The target is a carrier domain-containing protein from Cloacibacillus.

Target sequence: MDTKQFIEELAEILEADPTTLTLDSDFRESADYWSSLTGFSILIFMQDRCGVNVPVDDFLEMHTVGDLYKAASKEGE

Starting binder sequence: SEEEARYLEGVLEEVAEKMPAVKKALNLAKSKGAATAETYKKFMKFAIMELEFIIETDEDEEIRKTAIKLKKMLEKALQ

This is the structural model for those sequences.
């Protein structure tokens, strides 16, 4: 349930089709156009919607939507 | 502090005049109520990474020169 909404909202940031995005998808490759500032927008989304602060260094090592979802769920909120 | 956040925001707004992606990200942070010094410092780190990519890869010398200037502005603000 939270997974579906997470994917839909993340897809909006990536300007990607949410129906093609899965937890195994690489989020940088799934983005219509990727820049480092897309990464910042993802971190703002995670702070605003998921209540988590992801350190920049941790983000740089993440690759899949599942990586982001795991981090978003780590604090439980 | 709010004084620090306002200073950092001003630096980011100047960079945003040259970079549409920075403008979009700055507006996002403001709309989400995340206009804090901590957020803006994180933002500047991402903006520096994008500018470094431009400096290393862009074929247009004038674009690279502008990116070098903007990167220096952000680095100074983070000191």
């Amino acid at each position: 349930m939270d997974t579906k909404q997470f994917i839909e909202e993340l897809a909006e940031i990536l300007e990607a089709d949410p129906t093609t995005l899965t937890l195994d998808s690489d989020f940088r490759e799934s983005a219509d156009y990727w820049s480092s500032l897309t990464g910042f927008s993802i971190l703002i989304f995670m702070q605003d919607r998921c209540g988590v602060n992801v350190p920049v260094d941790d983000f740089l090592e993440m690759h899949t939507v599942g990586d982001l979802y795991k981090a978003a769920s780590k604090e439980g909120e | 502090s709010e004084e620090e956040a306002r200073y950092l925001e001003g630096v980011l707004e100047e960079v945003a005049e040259k970079m549409p992606a920075v403008k979009k990200a700055l507006n996002l942070a403001k709309s989400k109520g995340a206009a804090t010094a901590e957020t803006y410092k994180k933002f500047m780190k991402f903006a520096i990474m994008e500018l470094e990519f431009i400096i290393e890869t862009d074929e247009d010398e004038e674009i690279r020169k502008t990116a070098i200037k903007l990167k220096k502005m952000l680095e100074k603000a983070l000191q």

All structures and effects described here come from computational predictions, and none has been measured.

## Variant 1

A25, in the binder's second helix, lies against target F40. What does A25->S do?

Prediction: Binding is predicted to improve, and S25 joins the parent sequence. Serine keeps the F40 contact and adds no new partner, so the contacts leave the gain unexplained.

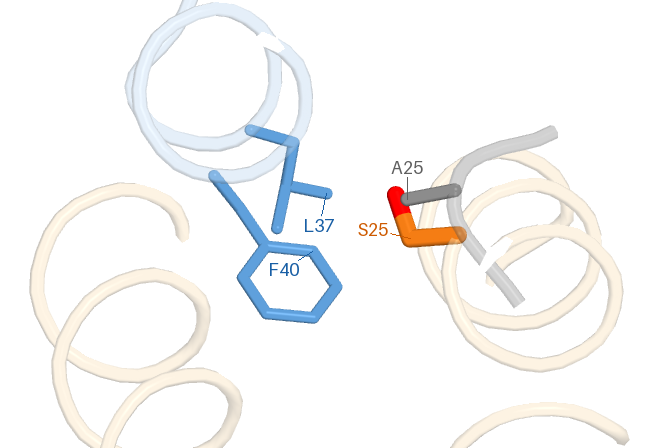
A25->S beside target L37 and F40, with the old side chain in gray, the new one in orange and target residues in blue. Throughout, dashed lines are the polar contacts of just the one model drawn; the text counts only contacts that most of the models share.

## Variant 2

Binder V22, in the same helix, only grazes target L37. How does V22->S fare?

Prediction: The modelled interaction gets much weaker, and the binder has no reliable placement. Valine may supply hydrophobic packing within the binder that a small polar residue cannot.

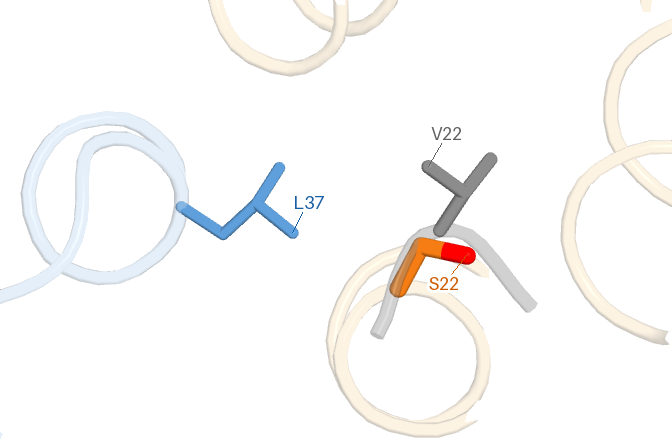
V22->S near target L37.

## Variant 3

M49, in the binder's third helix, rests against target L60. What follows from M49->S?

Prediction: Predicted affinity falls sharply, leaving no dependable model of the complex. Serine is probably too short and polar to cover the leucine.

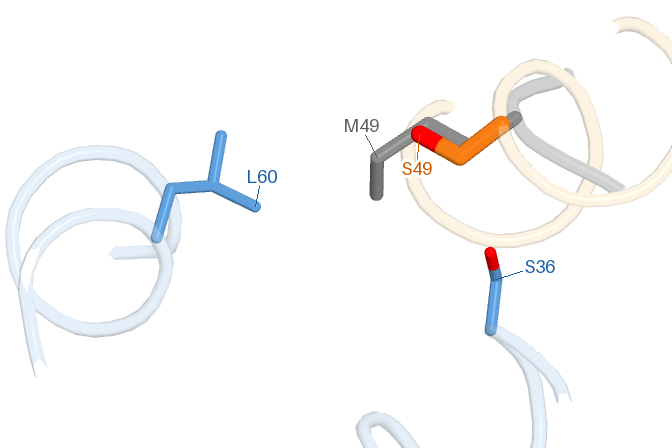
M49->S with target S36 and L60.

## Variant 4

In the binder's third helix, T39 touches target F40, F43 touches target L37 and F40, and E50 brushes target S35 and S36. What is the effect of T39->I/F43->I/E50->L?

Prediction: The combination is predicted to be strongly deleterious, and the binding mode becomes uncertain. With three simultaneous mutations, no single one can be blamed.

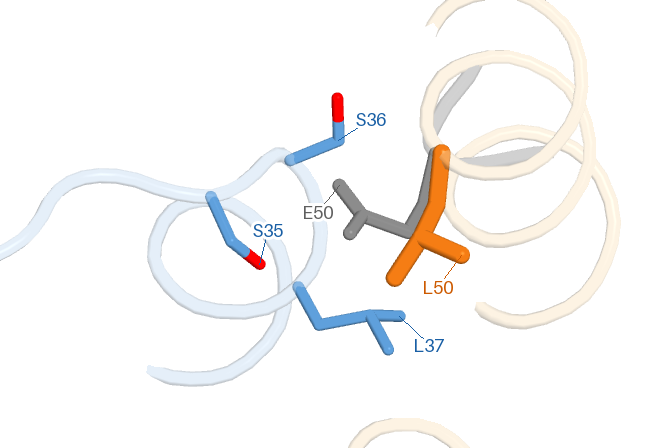
E50->L near target S35, S36 and L37, with the variant overlaid on the parent's pose.

## Variant 5

E2, in the binder's first helix, has no lasting contact with the target. Does E2->Y matter?

Prediction: Predicted affinity rises, and Y2 is carried forward. The tyrosine has no consistent target partner either, so direct contacts do not account for the improvement.

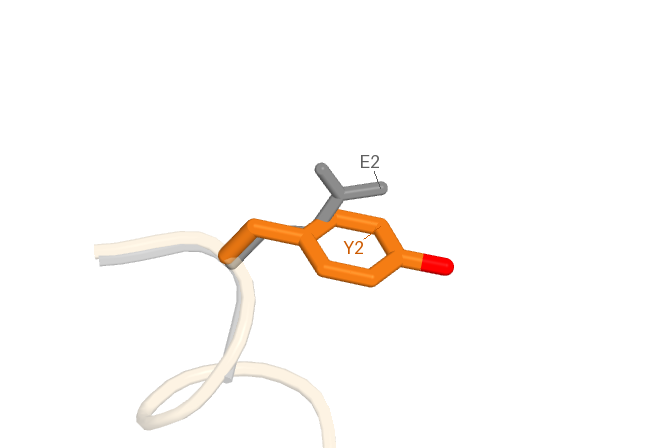
E2->Y, with no target residue close enough to be drawn.

## Variant 6

Binder F43 sits against target L37 and F40. What happens with F43->L alone?

Prediction: The variant is predicted to bind much better and becomes the parent sequence. Binder L43 touches only target F40, while binder A21 picks up a contact with target L37. A smaller hydrophobic side chain may let the binder's helices settle more snugly around these two residues.

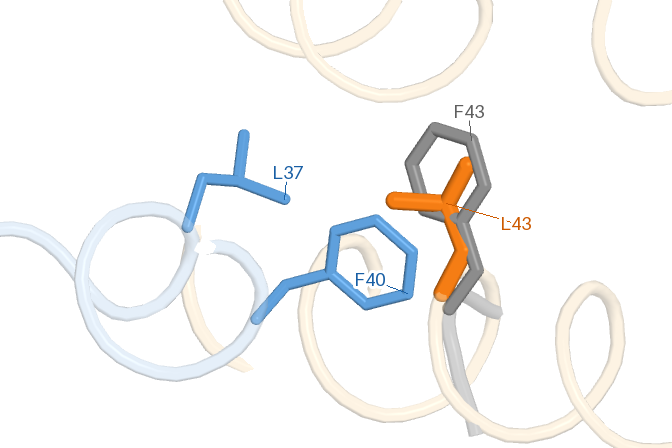
F43->L with target L37 and F40.

## Variant 7

Binder L43 now meets target F40. How does L43->Y change things?

Prediction: Predicted binding is greatly reduced, with no trustworthy pose. Tyrosine restores the bulk of phenylalanine and adds a hydroxyl, which probably suits this close, nonpolar spot poorly.

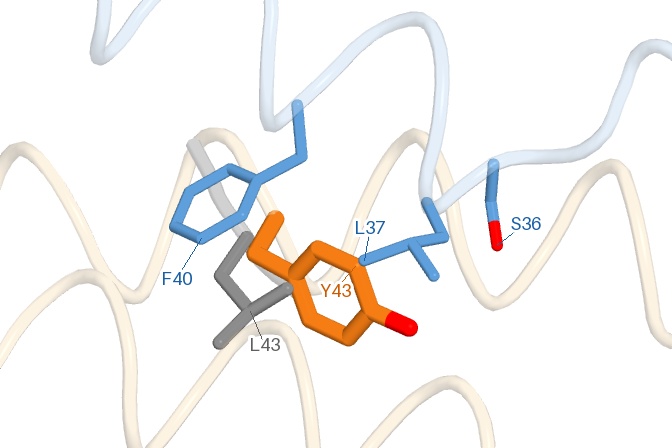
L43->Y with target S36, L37 and F40.

## Variant 8

Binder M49 still contacts target L60. What does M49->I do?

Prediction: Predicted binding is essentially unchanged, and the parent sequence keeps methionine. Isoleucine holds on to target L60 and also reaches S36. Given the result with serine, this position seems to need a sizeable hydrophobic side chain, though not methionine specifically.

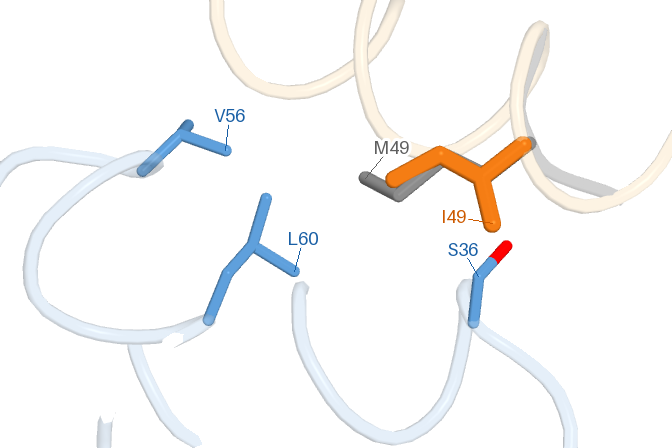
M49->I with target S36, V56 and L60.

## Variant 9

Binder A21, in the second helix, touches target L37, binder L43 touches target F40, and binder E50 makes a backbone hydrogen bond with target S36. What comes of A21->G/L43->F/E50->L?

Prediction: The modelled interaction becomes far weaker, and the binder docks differently. G21 just skims target S41, F43 moves to target I44, and L50 lies against target F40, L43 and I44. Undoing the favorable leucine plausibly contributes, and the newly hydrophobic position 50 may encourage the shift, but the effects cannot be separated.

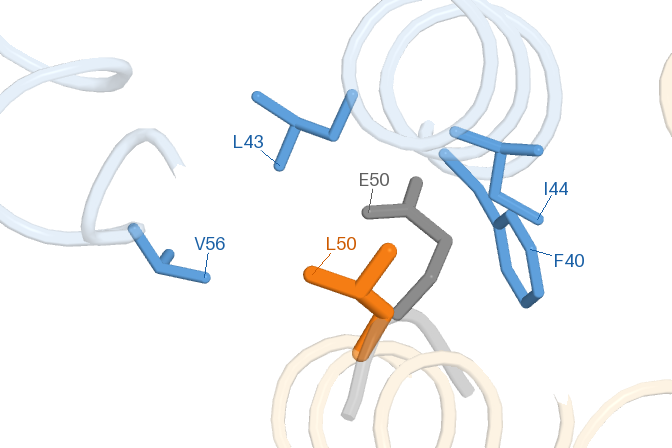
E50->L with target F40, L43, I44 and V56, with the parent binder overlaid on the new pose.

## Variant 10

Binder L28, in the second helix, contacts target S41 and I44, while binder A29 and T39 both touch target F40. What is expected of L28->Y/A29->F/T39->Y?

Prediction: This variant is predicted to bind much worse, and no convincing complex emerges. Three added rings may overcrowd the area around target F40 and I44, although their individual effects are unknown.

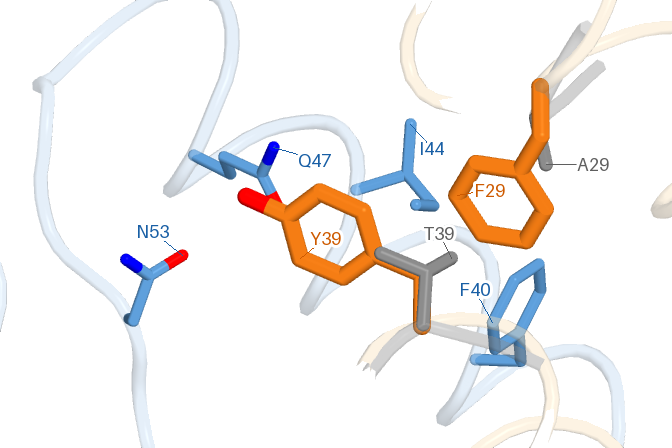
T39->Y and A29->F near target F40, I44, Q47 and N53, with the variant overlaid on the parent's pose.

## Variant 11

Binder T39 borders the ring of target F40. How does T39->K fare?

Prediction: Predicted affinity falls. Lysine touches both target F40 and I44, but binder A21 loses target L37. A long, charged side chain may fit this hydrophobic patch less well than compact threonine, nudging the binder out of position.

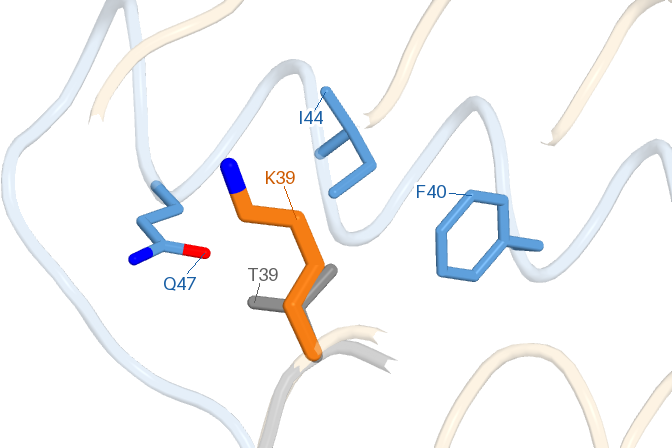
T39->K with target F40, I44 and Q47.

## Variant 12

K32, in the binder's second helix, lies against target I44 and D48 and forms a salt bridge with D48. What is the effect of K32->V?

Prediction: The mutation is predicted to be about neutral and is not adopted. Valine touches the same two residues without the salt bridge, suggesting that the charge pair adds little or that nonpolar contact compensates for it.

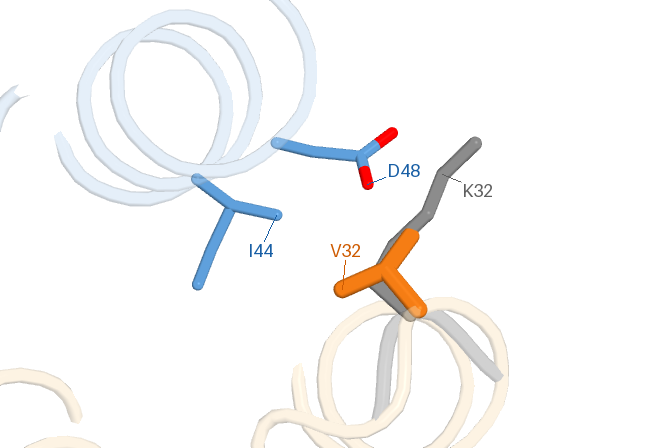
K32->V with target I44 and D48.

## Variant 13

In the binder's third helix, K45 touches target V56, and F46 nestles among target S36, G39, F40, L43, V56 and F59. Binder F46 and E50 each make a backbone hydrogen bond with target S36. What does K45->H/F46->Y/E50->V do?

Prediction: Predicted binding is severely reduced, and the binder's position is unresolved. Disturbing the pocket around binder F46 is one possible cause, but this variant alone cannot establish that.

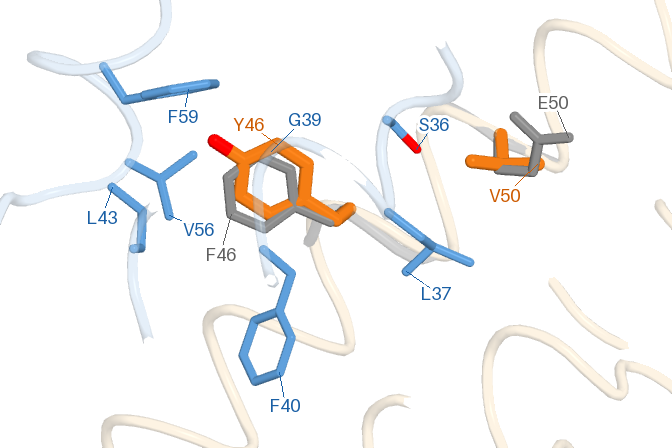
F46->Y and E50->V with target S36, L37, G39, F40, L43, V56 and F59, with the variant overlaid on the parent's pose.

## Variant 14

Binder F46 occupies that largely hydrophobic pocket, between target F40 and F59. What happens with F46->Y by itself?

Prediction: Predicted affinity drops steeply. Tyrosine keeps the backbone hydrogen bond and most pocket contacts but loses target G39. Binder A29 also parts from target F40, and binder K42 from target V56. The pocket probably lacks room or a polar partner for the hydroxyl, and this mutation could suffice to explain the previous result.

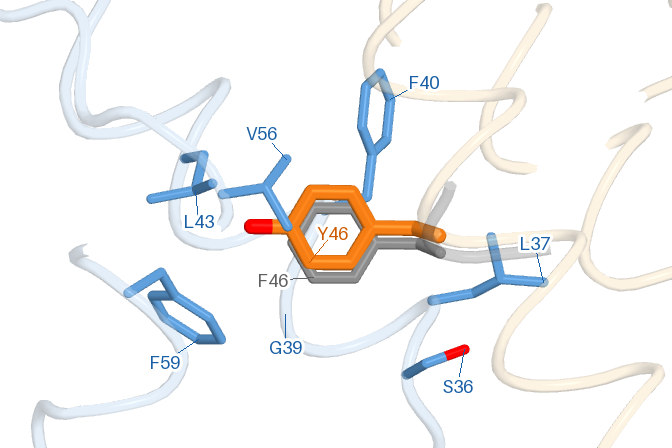
F46->Y with target S36, L37, G39, F40, L43, V56 and F59.

## Variant 15

Binder L28 rests on target S41 and I44. How does L28->W affect the complex?

Prediction: The modelled interaction gets weaker. Tryptophan keeps both contacts, reaches target I13 and hydrogen bonds to the backbone of target S41. However, binder A21 loses target L37 and binder K45 loses target V56, so the large ring may gain locally while tilting the binder away elsewhere.

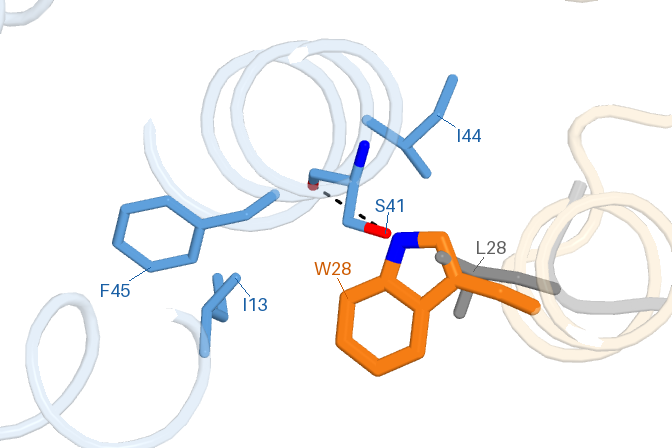
L28->W with target I13, S41, I44 and F45.

## Variant 16

The ring of binder F46 is surrounded by target residues including G39, F40, L43 and F59. What follows from F46->W?

Prediction: The mutation is predicted to be highly deleterious, and the binder cannot be placed with confidence. Together with the tyrosine result, this suggests a pocket with little space beyond what phenylalanine fills.

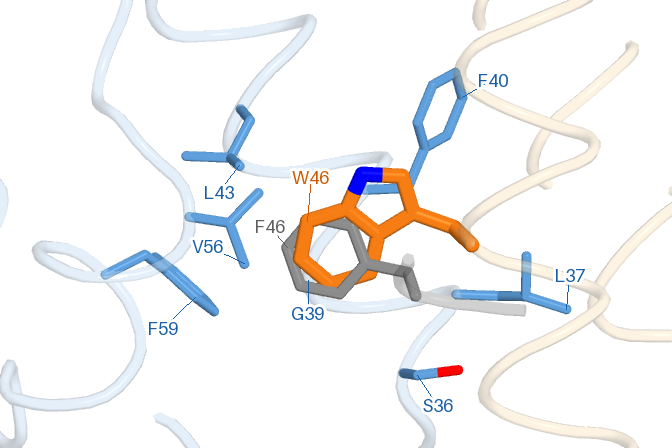
F46->W with target S36, L37, G39, F40, L43, V56 and F59.

## Variant 17

A29, in the binder's second helix, sits against target F40. What does A29->K do?

Prediction: The variant is predicted to bind far worse. Lysine trades the F40 contact for a salt bridge with target D48, while binder L28 loses target S41 and I44, and binder K32 loses I44. Alanine's small size probably allows a close approach of the helix, whose loss the charge pair cannot offset.

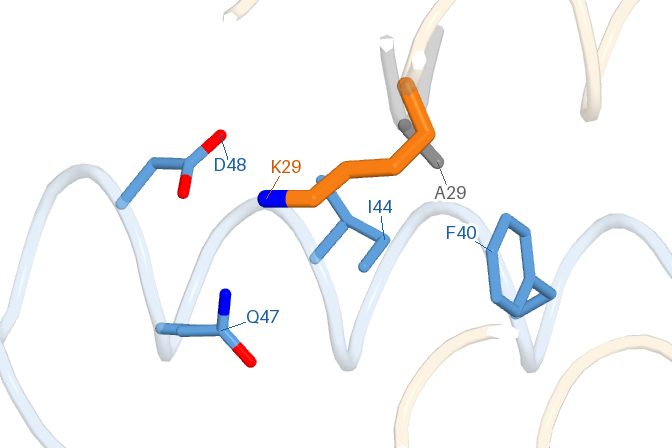
A29->K with target F40, I44, Q47 and D48.

## Variant 18

Binder E3, in the first helix, and K24, in the second, have no persistent target contacts in the parent sequence. A34, in the loop after the second helix, lightly touches target I44 and Q47. What is the effect of E3->P/K24->R/A34->F?

Prediction: Predicted binding is improved, and all three mutations are kept. F34 lies against target I44, Q47 and D48, while binder K32 gives up I44. P3 and R24 make no regular target contacts. The ring's added coverage is a plausible source of the gain, but no variant tests it alone.

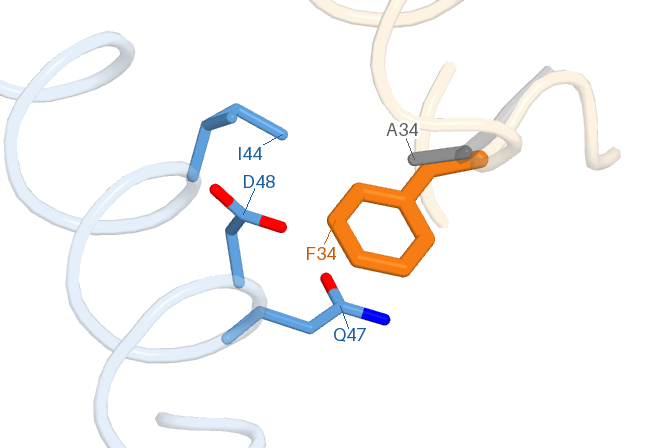
A34->F with target I44, Q47 and D48.

## What the predictions favor

The best design overall is variant 18, which carries E2->Y/E3->P/K24->R/A25->S/A34->F/F43->L. It is predicted to bind much better than the starting binder, with a confidently modelled interface.

Final binder sequence: SYPEARYLEGVLEEVAEKMPAVKRSLNLAKSKGFATAETYKKLMKFAIMELEFIIETDEDEEIRKTAIKLKKMLEKALQ

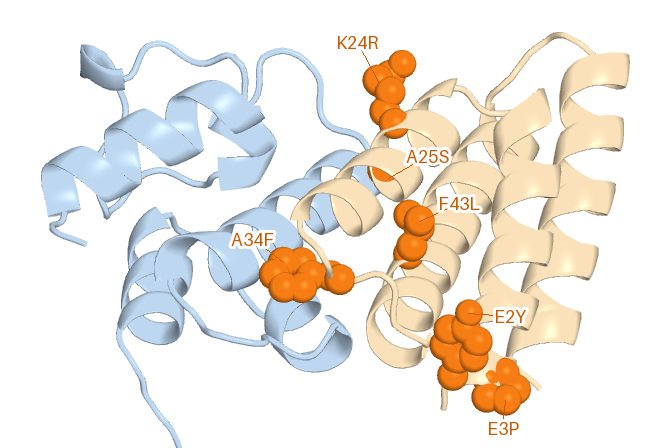
The final complex, with the target in pale blue, the binder in pale orange and side chains that differ from the start as orange spheres.

The predictions favor a close, mostly hydrophobic fit centered on target F40 and the adjoining pocket lined by S36, G39, L43, V56 and F59. Binder position 46 fills that pocket and prefers phenylalanine to either tyrosine or tryptophan. Around target F40, the favored binder residues are compact: serine at 25, alanine at 29, threonine at 39 and leucine at 43.

Farther out, the binder does well with leucine at 28 against target S41 and I44, and methionine or isoleucine at 49 against target L60. Near target L37, the best design retains binder A21 and V22. Its loop accommodates phenylalanine at 34, beside target I44, Q47 and D48. Polar contacts complete the modelled interface, including hydrogen bonds from binder E38 and K42 to target N53, although the salt bridge from binder K32 to target D48 appears dispensable.

The predictions argue against serine at binder positions 22 and 49, lysine at 29 and 39, and larger rings at 28, 43 and 46. A new hydrogen bond or salt bridge is not expected to help when it comes at the cost of packing elsewhere.